Designing an antibody Fv against a molybdenum cofactor biosynthesis protein

The target is a molybdenum cofactor biosynthesis protein, or possibly one domain of it. The site considered here is largely helical, with adjoining loops and the end of the chain.

Target sequence: MNAQTMPHSGRIILPLLDNNGAPMPHDALVRSLADTFGGVTASPARGAWIARDGRTDDEPVVVYAISSDQPPHRLLCAAAWVLSATLQDAVFVEIDGAATILHR

Starting Fv: VH: QVQLQQSGAEVKKPGESLKISCKGSGYTFTDYSIGWVRQMPGKGLEWMGIIMPDLNMKRYSPSFQGQVTISADKSISTAYMQWSSLKASDTAMYYCARSGGFVRTGDSVRLDLYFLIWGQGTMVTVSS VL: DIQMTQSPSTLSASVGDRVTITCRASQSISNYLAWYQQKPGKAPKLLIYQASTLQSGVPSRFSGSESGTEFTLTISSLQPDDFATYYCQQTYVLPLTFGQGTKLEIK

Computed backbone of the complex, before any changes:
């Protein structure tokens, strides 16, 4: 019996809606990530964050999880496409356990 | 040397199909987006669309949605634009241009969609 | 979608003049604006990106600035090589959009 090792893993976290309340391109992203990396797990989740001023941000999100033999910069390409195609100011990406915020 | 080499000029009749090409060299093709720009004779620049070849993600200008097809073949570092049925109003110069790329500044990564590298253009003439 | 309004459409000037070309965005685009120069029969050439950053190899007489949604390309002392058509482009969000262009002609 052989196990297949995937040397890279990552996550992209997107809200359900962009900053203008328009839907994020979740279906297109799922298809592209699956085609590119051989699979993706898209999980609904709740994102909560407390700003420095004490305000709580609390919103539904989708977590896209990838395990891959592909180089990690390809996940940054996906996040960059999301930034270019939507009105988001930043996208959270985690690559090999390290969090990155890709800014506009 | 980073280059985009476009296919040669085309003379066509209305109703004919056409596929023009844009081959990238001197860089890693899948790390960058390719945009397409139309310039009708004596007119300004019009953004037609963009493709990110690595992910096969593309977006069209609303004015061109449904009018053309943008595609890429990663194995030969080539992007394409295709018409299924040309019109006389498609007579124009067509440029491909490389946009997008990551700029790392400390712990930050930034993307800006300006066009630094341009192909030489493909003149398409459609006339009866 | 973001509209880019460029003015003037045509500008006549003499060698040595200071010229200014303006581009206005229909909404905030931060500093995500590029300027291009195009000569007849040639592909556009990038001059400035991020509103004010001069591309490598572009003469220092070119500069860019921004105020709110208004962006300005300035040529401090016009040279013969600068007679061309100039375009702005917002690079903030898809669909990317160009201004209508400014033809800079010899007076």
């Amino acid at each position: 019996m052989n196990a297949q090792t995937m040397p890279h893993s990552g996550r992209i976290i997107l809200p359900l809606l962009d900053n203008n309340g328009a839907p994020m391109p979740h279906d297109a992203l799922v298809r592209s990530l699956a085609d590119t990396f051989g699979g993706v797990t898209a999980s609904p989740a709740r994102g909560a964050w407390i700003a420095r001023d004490g305000r709580t941000d609390d919103e539904p999100v989708v977590v896209y999880a990838i395990s891959s033999d592909q180089p990690p910069h390809r996940l940054l390409c996906a996040a960059a496409w999301v930034l270019s195609a939507t009105l988001q100011d930043a996208v959270f990406v985690e690559i090999d356990g390290a969090a990155t915020i890709l800014h506009r | 040397q980073v280059q985009l080499q476009q296919s040669g000029a085309e003379v066509k009749k209305p109703g004919e199909s056409l596929k023009i090409s844009c081959k990238g060299s001197g860089y890693t093709f899948t790390d960058y987006s390719i945009g397409w720009v139309r310039q009708m004779p004596g007119k300004g620049l019009e953004w037609m669309g963009i493709i990110m070849p690595d992910l096969n993600m593309k977006r069209y200008s609303p004015s061109f949605q449904g009018q053309v097809t943008i595609s890429a073949d990663k194995s030969i570092s080539t992007a394409y634009m295709q018409w299924s049925s040309l019109k006389a109003s498609d007579t124009a110069m067509y440029y491909c241009a490389r946009s997008g790329g990551f700029v790392r500044t400390g712990d930050s990564v930034r993307l800006d969609l300006y066009f630094l590298i341009w192909g030489q253009g493909t003149m398409v003439t459609v006339s009866s | 979608d973001i509209q880019m309004t460029q003015s003037p459409s045509t500008l006549s000037a003499s060698v040595g003049d200071r010229v200014t070309i303006t581009c206005r965005a229909s909404q905030s685009i931060s500093n995500y604006l590029a300027w291009y120069q195009q000569k007849p029969g040639k592909a556009p050439k990038l001059l400035i990106y991020q509103a004010s950053t001069l591309q490598s190899g572009v003469p220092s007489r070119f500069s860019g600035s921004e105020s709110g949604t208004e962006f300005t390309l300035t040529i401090s002392s016009l040279q013969p090589d600068d007679f061309a058509t100039y375009y702005c482009q917002q690079t903030y969000v898809l669909p990317l959009t160009f201004g209508q262009g400014t033809k800079l002609e010899i007076k």

All structures and outcomes here are computed, so statements about binding reflect predicted interface quality without experimental support. Numbering runs sequentially along each chain and follows no antibody scheme. Antibody residues are marked heavy or light, and all others belong to the target. The starting Fv, which the model cannot place reliably on the target, is the first running best.

1. The mutant with heavy L55Y and F102V is likely to bind less avidly than the running best. The mutations enlarge a CDR-H2 side chain and shrink one in CDR-H3. Neither design settles into a dependable pose, so contacts cannot explain the difference, and the starting Fv stays.

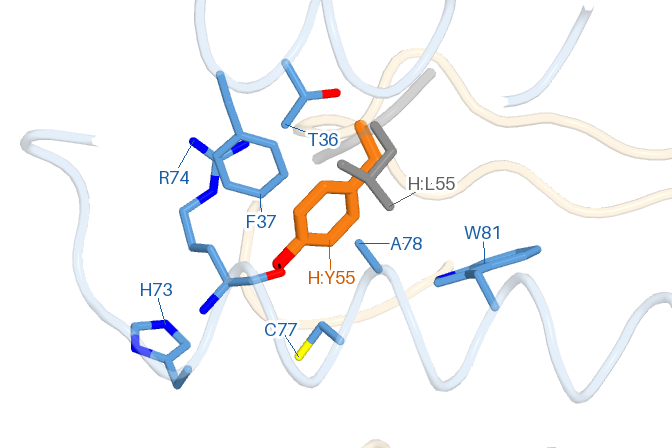
Heavy L55Y near target Thr36, Arg74, Cys77 and Ala78, with the old side chain gray, the new one orange and the target's residues blue. Here and below, any dashes link polar atoms that lie close in one sampled model; the discussion ignores those that don't recur across predictions.

2. The result of heavy R59N and L111M is greatly improved predicted binding. A defined complex now appears, with heavy Met111 in CDR-H3 resting against Trp81, while heavy Asn59 in CDR-H2 makes no consistent contact. Flexible, nonpolar methionine suits an indole ring, but removing the arginine may matter too. Both mutations enter the running best.

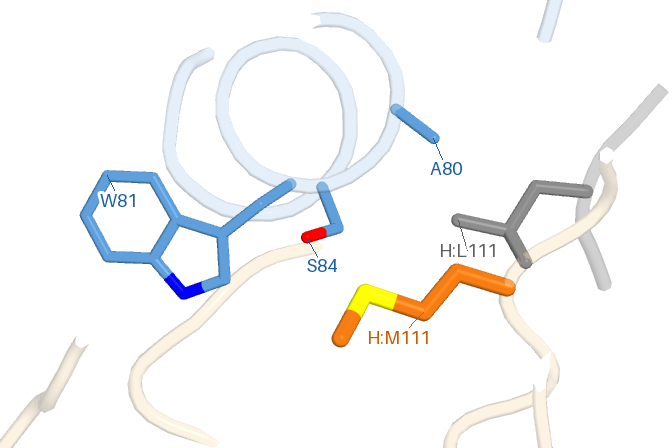
Heavy L111M beside target Ala80, Trp81 and Ser84.

3. With heavy L55I and V109A, binding holds about steady in the model. Heavy Ile55 keeps the leucine's backbone hydrogen bond to Thr36 and its packing against Thr36, Arg74, Cys77 and Ala78, and also reaches Trp81. Heavy Ala109 touches Leu76, where the valine only grazed Ala80. These conservative exchanges seem tolerated, but neither is kept.

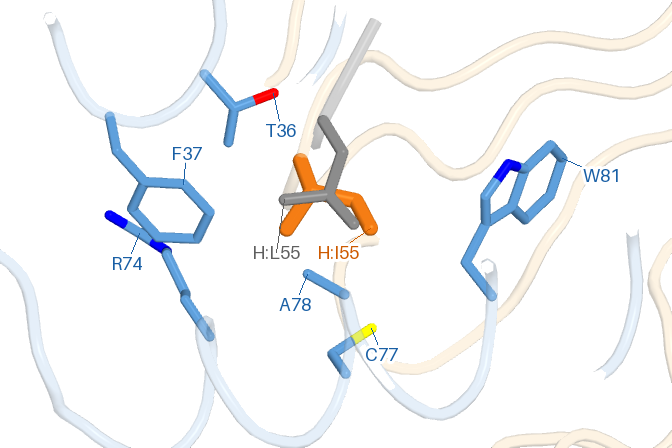
Heavy L55I among target Thr36, Arg74, Cys77, Ala78 and Trp81.

4. Predicted affinity following heavy D54L, F102R and R104Y turns out much higher. Heavy Leu54 gives up the aspartate's salt bridge and backbone hydrogen bond to Arg74 and instead packs against Arg74 and Cys77. Heavy Tyr104 covers His73 and Cys77, where the arginine had no stable partner. Heavy Arg102 loses the phenylalanine's contacts with Cys77 and Ala80, though heavy Val103 and Val109 take these up. Nonpolar coverage of this helix plausibly outweighs an exposed salt bridge, but the credit cannot be divided. This mutant becomes the running best.

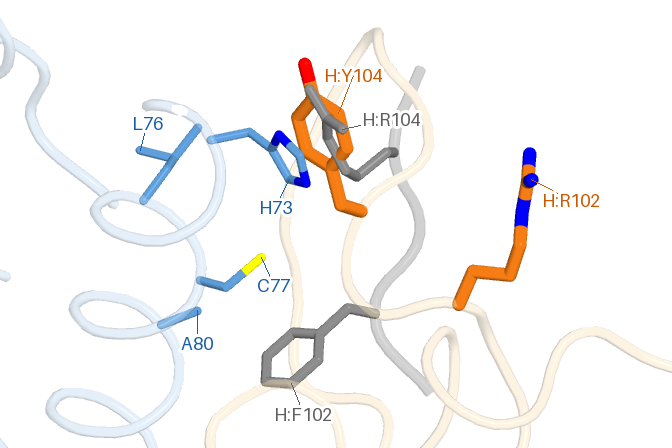
Heavy R104Y and F102R with target His73, Leu76, Cys77 and Ala80.

5. Following heavy L54T and L55Y with light Y92V, the Fv is expected to bind far more weakly. No reliable pose remains. In the running best, the two leucines lie against Arg74 and Cys77, and light Tyr92 in CDR-L3 meets Leu87 and Arg104. The mutations disturb both regions at once, so either could be responsible, and none is kept.

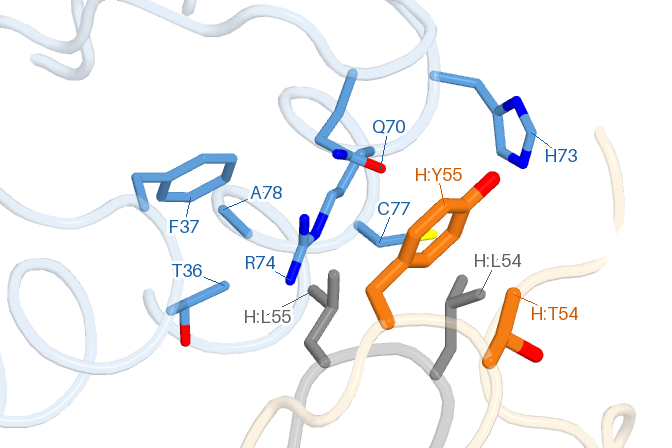
Heavy L55Y and L54T near target Thr36, Arg74, Cys77 and Ala78.

6. Owing to heavy L54D, Y104G and M111N, the modelled complex weakens greatly. Heavy Asp54 restores the salt bridge to Arg74, and heavy Asn111 hydrogen-bonds to Ser84 and the backbone of Ala80. However, the methionine's packing on Trp81 is gone, heavy Gly104 only skims the helix, and heavy Leu55 loses its bond to Thr36. Polar bonds, which must compete with water, apparently fail to repay the lost packing. The running best stands.

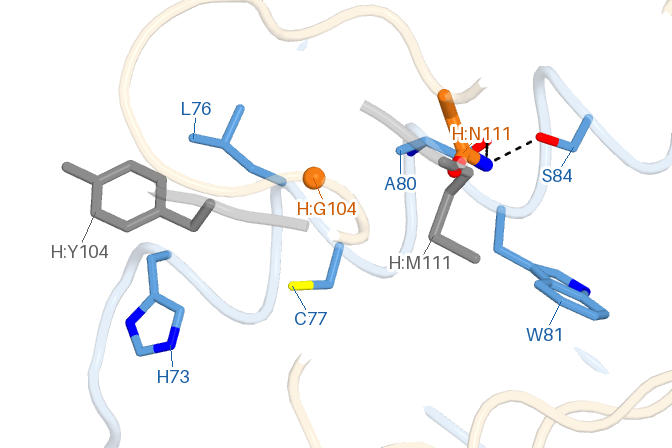
Heavy M111N and Y104G with target His73, Cys77, Ala80, Trp81 and Ser84.

7. The mutant with heavy R110K and light L94F is likely to bind about as well as the running best. Neither basic residue at heavy 110 engages the target consistently. Light Phe94 reproduces the leucine's packing against Trp81, Ser84 and Ala85 and its backbone-to-backbone hydrogen bond with Ser84, suggesting that either side chain fits. The pair is not adopted.

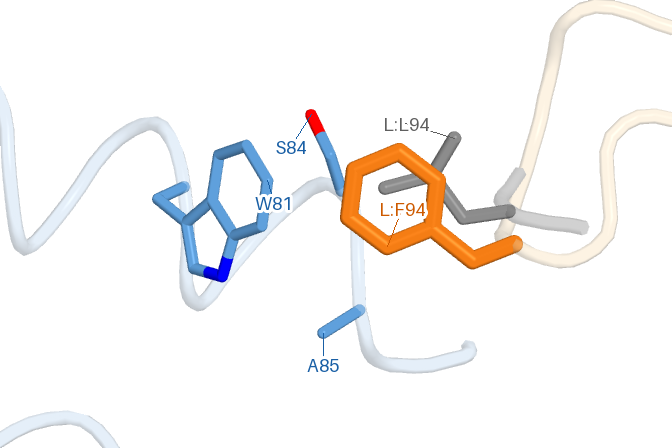
Light L94F beside target Trp81, Ser84 and Ala85.

8. The result of heavy L54F and K58N is much poorer predicted binding. Heavy 58 only brushes Trp81 before and after. Heavy Phe54 retains Arg74 and Cys77 and adds Thr36, but its neighbor, heavy Leu55, loses Arg74 and Cys77 and shifts its backbone bond from Thr36 to Ser32. The larger ring may push CDR-H2 out of position. Both mutations are dropped.

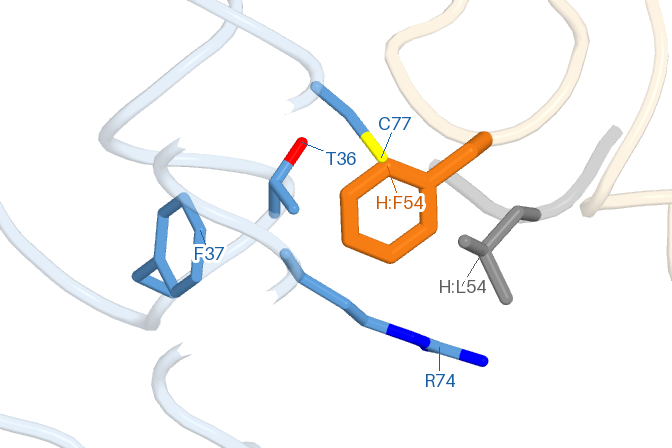
Heavy L54F with target Thr36, Phe37, Arg74 and Cys77.

9. With heavy V103L and light Q27T and L94G, binding drops sharply in the model. Light Gly94 has no side chain to lay against Trp81 and Ala85, and the backbone bond with Ser84 disappears too. Heavy Leu103 loosens the valine's contact with Cys77, while light Thr27 loses only glancing contacts with Asn20 and Leu87. The glycine is the likeliest cause, though it is not tested alone. The running best stays.

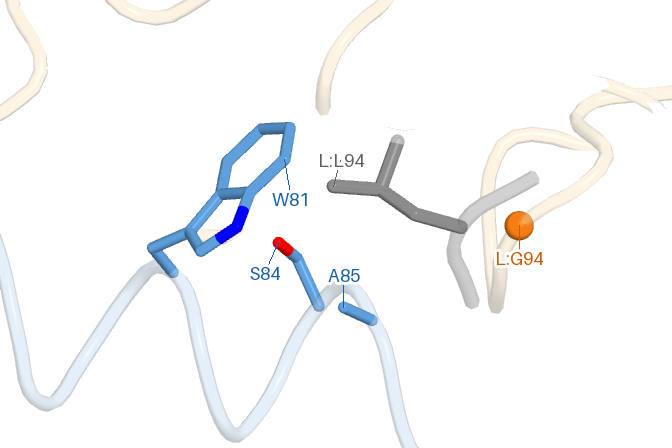
Light L94G beside target Trp81, Ser84 and Ala85.

10. Predicted affinity following heavy M57I and light V93I turns out far lower. The mutant cannot be placed with confidence. In the running best, heavy Met57 reaches Thr36, Ala78 and Trp81, and light Val93 sits against Thr86 and Leu87. Both replacements are nonpolar, so shape is the probable difficulty: isoleucine branches earlier than methionine and is larger than valine. Neither is kept.

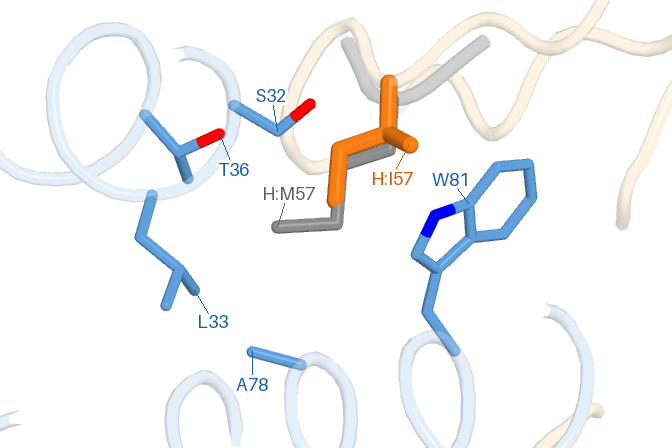
Heavy M57I laid onto the earlier design's pose, with target Ser32, Thr36, Ala78 and Trp81.

11. Following heavy Y104S and M111T with light V93T, the Fv is expected to bind much more weakly. Again no dependable pose forms. Small hydroxyl-bearing side chains replace residues that packed against His73 and Cys77, against Ala80, Trp81 and Ser84, and against Thr86 and Leu87, respectively. The combined loss of nonpolar surface is a reasonable explanation, and the mutant is set aside.

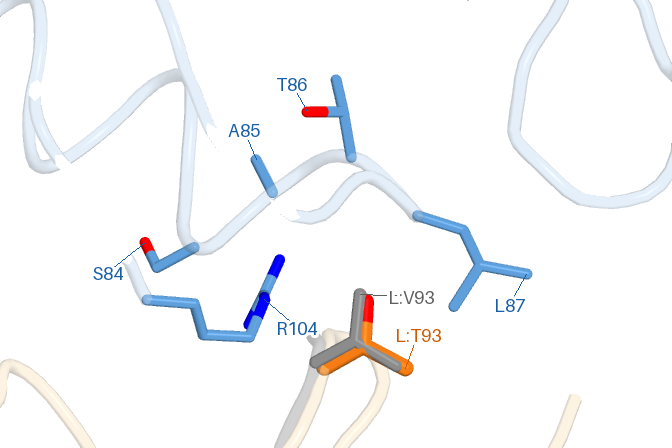
Light V93T laid onto the earlier design's pose, with target Ala85, Thr86 and Leu87.

12. Owing to heavy S33L and L113N with light L94F, the modelled complex strengthens. Heavy Asn113 hydrogen-bonds to Ser84, which the leucine merely grazed. Heavy Leu33 in CDR-H1 comes just within reach of Trp81, where the serine had no steady contact, and light Phe94 preserves the leucine's interactions. Since L94F appears in the neutral mutant of trial 7, the heavy mutations are the likelier source of the gain. Unlike those in trial 6, this new polar bond displaces no substantial packing. All three mutations join the running best.

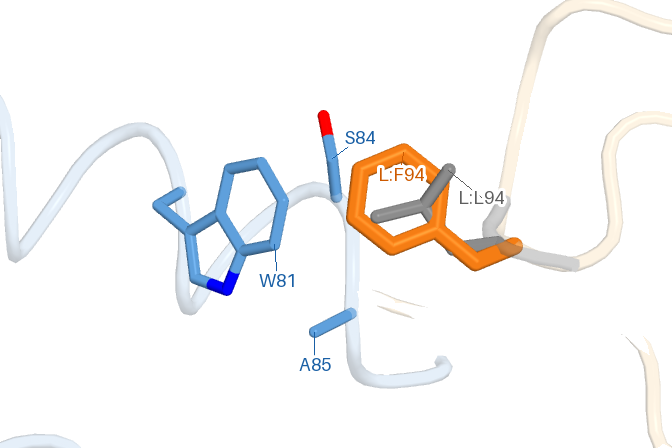
Light L94F against target Trp81, Ser84 and Ala85.

13. The mutant with heavy L55M and Y104K and light F94S is likely to bind far less avidly than the running best. Heavy Met55 keeps the leucine's packing and adds Phe37, but lacks the backbone bond to Thr36. Heavy Lys104 retains His73 and loses Cys77. Light Ser94 scarcely reaches Ser84, and the bond from heavy Asn113 also goes. As with glycine, a small residue at light 94 seems unable to hold this region together. None is kept.

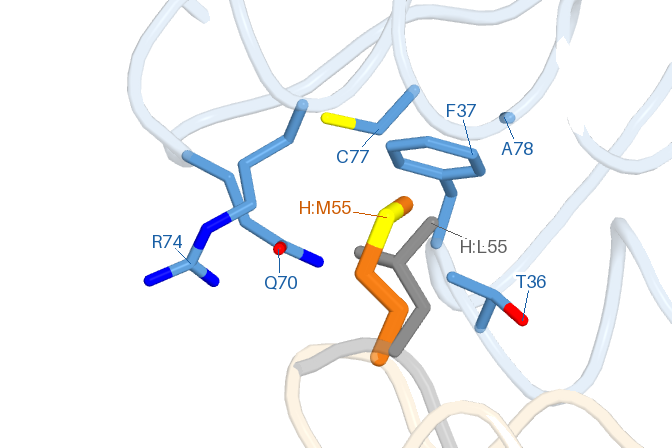
Heavy L55M among target Thr36, Phe37, Arg74, Cys77 and Ala78.

14. The result of heavy M52Y, V109S and M111N is poorer predicted binding. Heavy Tyr52 contacts Cys77 and Trp81 as the methionine did. Heavy Ser109 gives up the valine's packing against Leu76, Cys77, Ala80 and Leu102 and only brushes His103, while heavy Asn111 has no stable partner. The loss probably comes from CDR-H3, whose polar replacements suit this nonpolar patch poorly. The running best stands.

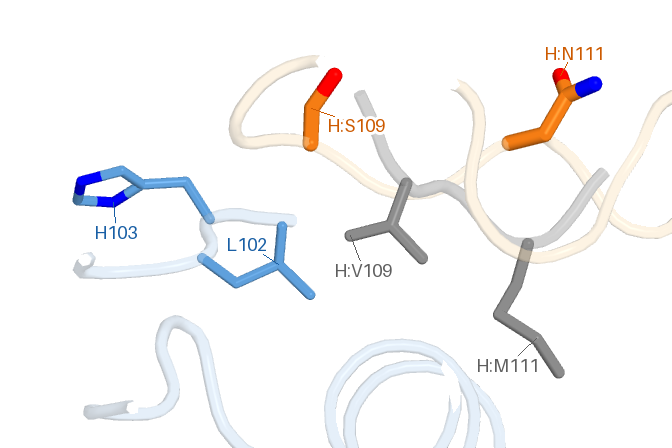
Heavy V109S and M111N, with the old binder laid onto the new pose, near target Leu102 and His103.

15. With heavy M52Y and N59I and light Y92D, binding falls steeply in the model. Heavy Tyr52 again keeps its partners, and heavy Ile59 adds Ala85 to the asparagine's contact with Trp81. Light Asp92, however, loses the tyrosine's packing against Leu87 and Arg104 and its hydrogen bonds to Asp89 and Arg104. Despite its opposite charge, it only grazes Arg104. Heavy Leu55 also slips from Arg74 and Cys77, so both chains may contribute. The mutant is discarded.

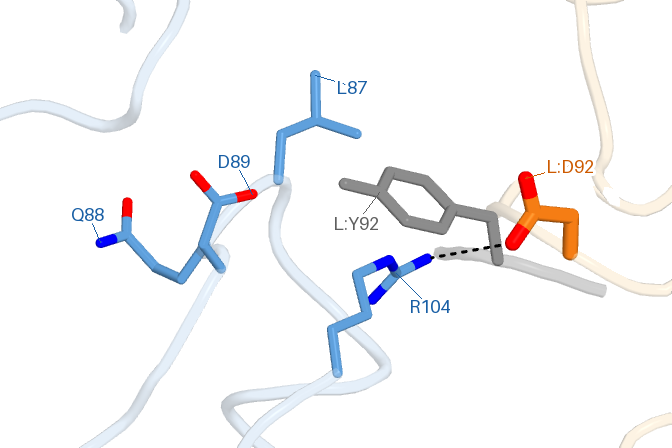
Light Y92D with target Leu87, Gln88, Asp89 and Arg104.

16. Predicted affinity following heavy L55V and light F94W turns out lower. The shorter heavy Val55 retains only Arg74, losing Thr36, Cys77 and Ala78. Light Trp94 keeps the phenylalanine's contacts, but heavy Ile50, Asn59 and Met111 all lose Trp81. Valine may be too short, tryptophan may crowd its neighbors, or both. Neither is carried forward.

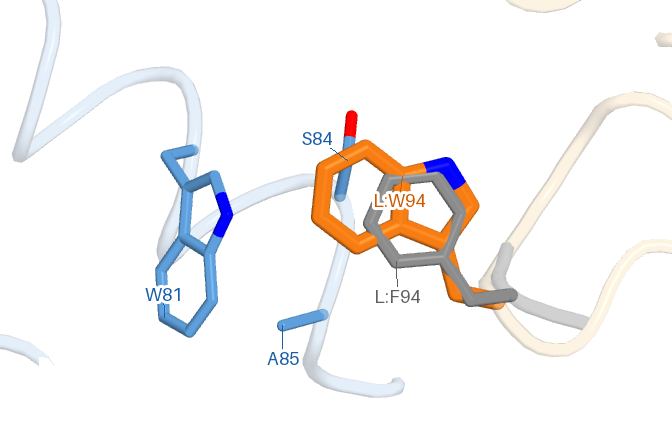
Light F94W beside target Trp81, Ser84 and Ala85.

17. Following heavy L55I and M111Y, the Fv is expected to bind about as strongly as before. Heavy Ile55 preserves the backbone bond to Thr36 and most of the leucine's packing. Heavy Tyr111 keeps Ala80 and Trp81 and trades Ser84 for Cys77, hydrogen-bonding to its backbone, while heavy Met52, Val103 and Tyr104 release Cys77. A large ring can apparently stand in for methionine here, but the running best is unchanged.

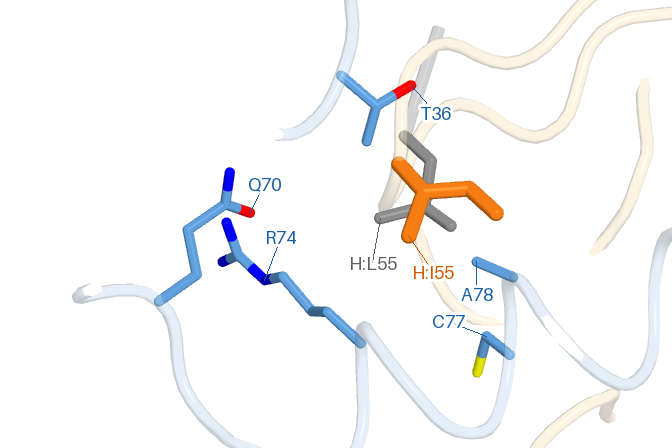
Heavy L55I with target Thr36, Arg74, Cys77 and Ala78.

18. Owing to heavy V103Y and light Y92E and V93I, the modelled complex weakens markedly. Heavy Tyr103 still meets Cys77, and light Ile93 adds Ala85 to Thr86 and Leu87. Light Glu92 keeps the packing and backbone bond with Arg104 but loses Leu87 and Asp89, whose negative charge may repel it. Light Gln27 also loses a hydrogen bond to Asn20. The missing tyrosine is a plausible cause, although V93I appears in the failed mutant of trial 10 as well. None is kept.

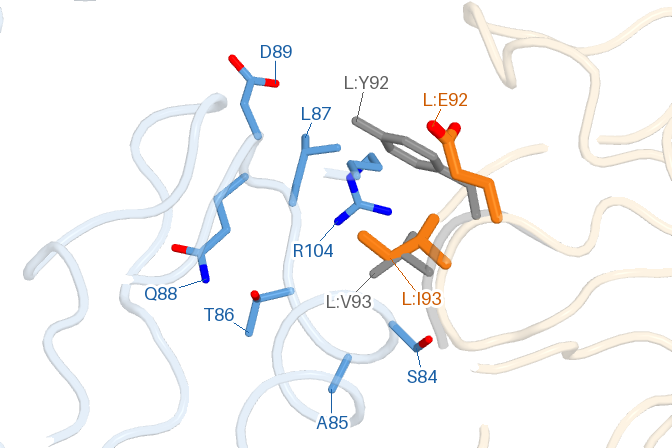
Light Y92E and V93I with target Ala85, Thr86, Leu87, Asp89 and Arg104.

The best design overall is the mutant from trial 12, carrying heavy S33L, D54L, R59N, F102R, R104Y, L111M and L113N and light L94F. It has a confidently modelled interface and is predicted to bind far better than the starting Fv.

Final Fv: VH: QVQLQQSGAEVKKPGESLKISCKGSGYTFTDYLIGWVRQMPGKGLEWMGIIMPLLNMKNYSPSFQGQVTISADKSISTAYMQWSSLKASDTAMYYCARSGGRVYTGDSVRMDNYFLIWGQGTMVTVSS VL: DIQMTQSPSTLSASVGDRVTITCRASQSISNYLAWYQQKPGKAPKLLIYQASTLQSGVPSRFSGSESGTEFTLTISSLQPDDFATYYCQQTYVFPLTFGQGTKLEIK

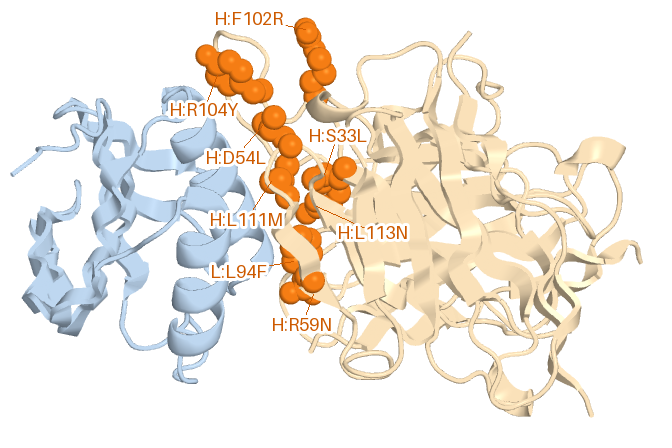
The whole final complex, with the target pale blue, the binder pale orange and the side chains that differ from the start as orange spheres.

The predictions favor close nonpolar packing along the target helix from His73 to Ala85, especially around Cys77 and Trp81. Because every mutant combines mutations, the preferences at individual positions are inferences. In CDR-H2, they are leucine at heavy 54, leucine or isoleucine at heavy 55 with its backbone bond to Thr36, and methionine at heavy 57. In CDR-H3, they are tyrosine at heavy 104, a small nonpolar residue at heavy 109, methionine or tyrosine at heavy 111, and asparagine at heavy 113 to bond with Ser84. CDR-L3 covers the helix end, the following loop and Arg104, and does best with tyrosine at light 92, valine at light 93 and leucine or phenylalanine at light 94.

The predictions disfavor small or polar replacements at these packing positions, and acidic residues that face Arg74 or Arg104 at the expense of packing. They also disfavor extra bulk at heavy 54 and 55 or light 93, and tryptophan at light 94. Hydrogen bonds appear most useful where they leave the nonpolar contacts intact.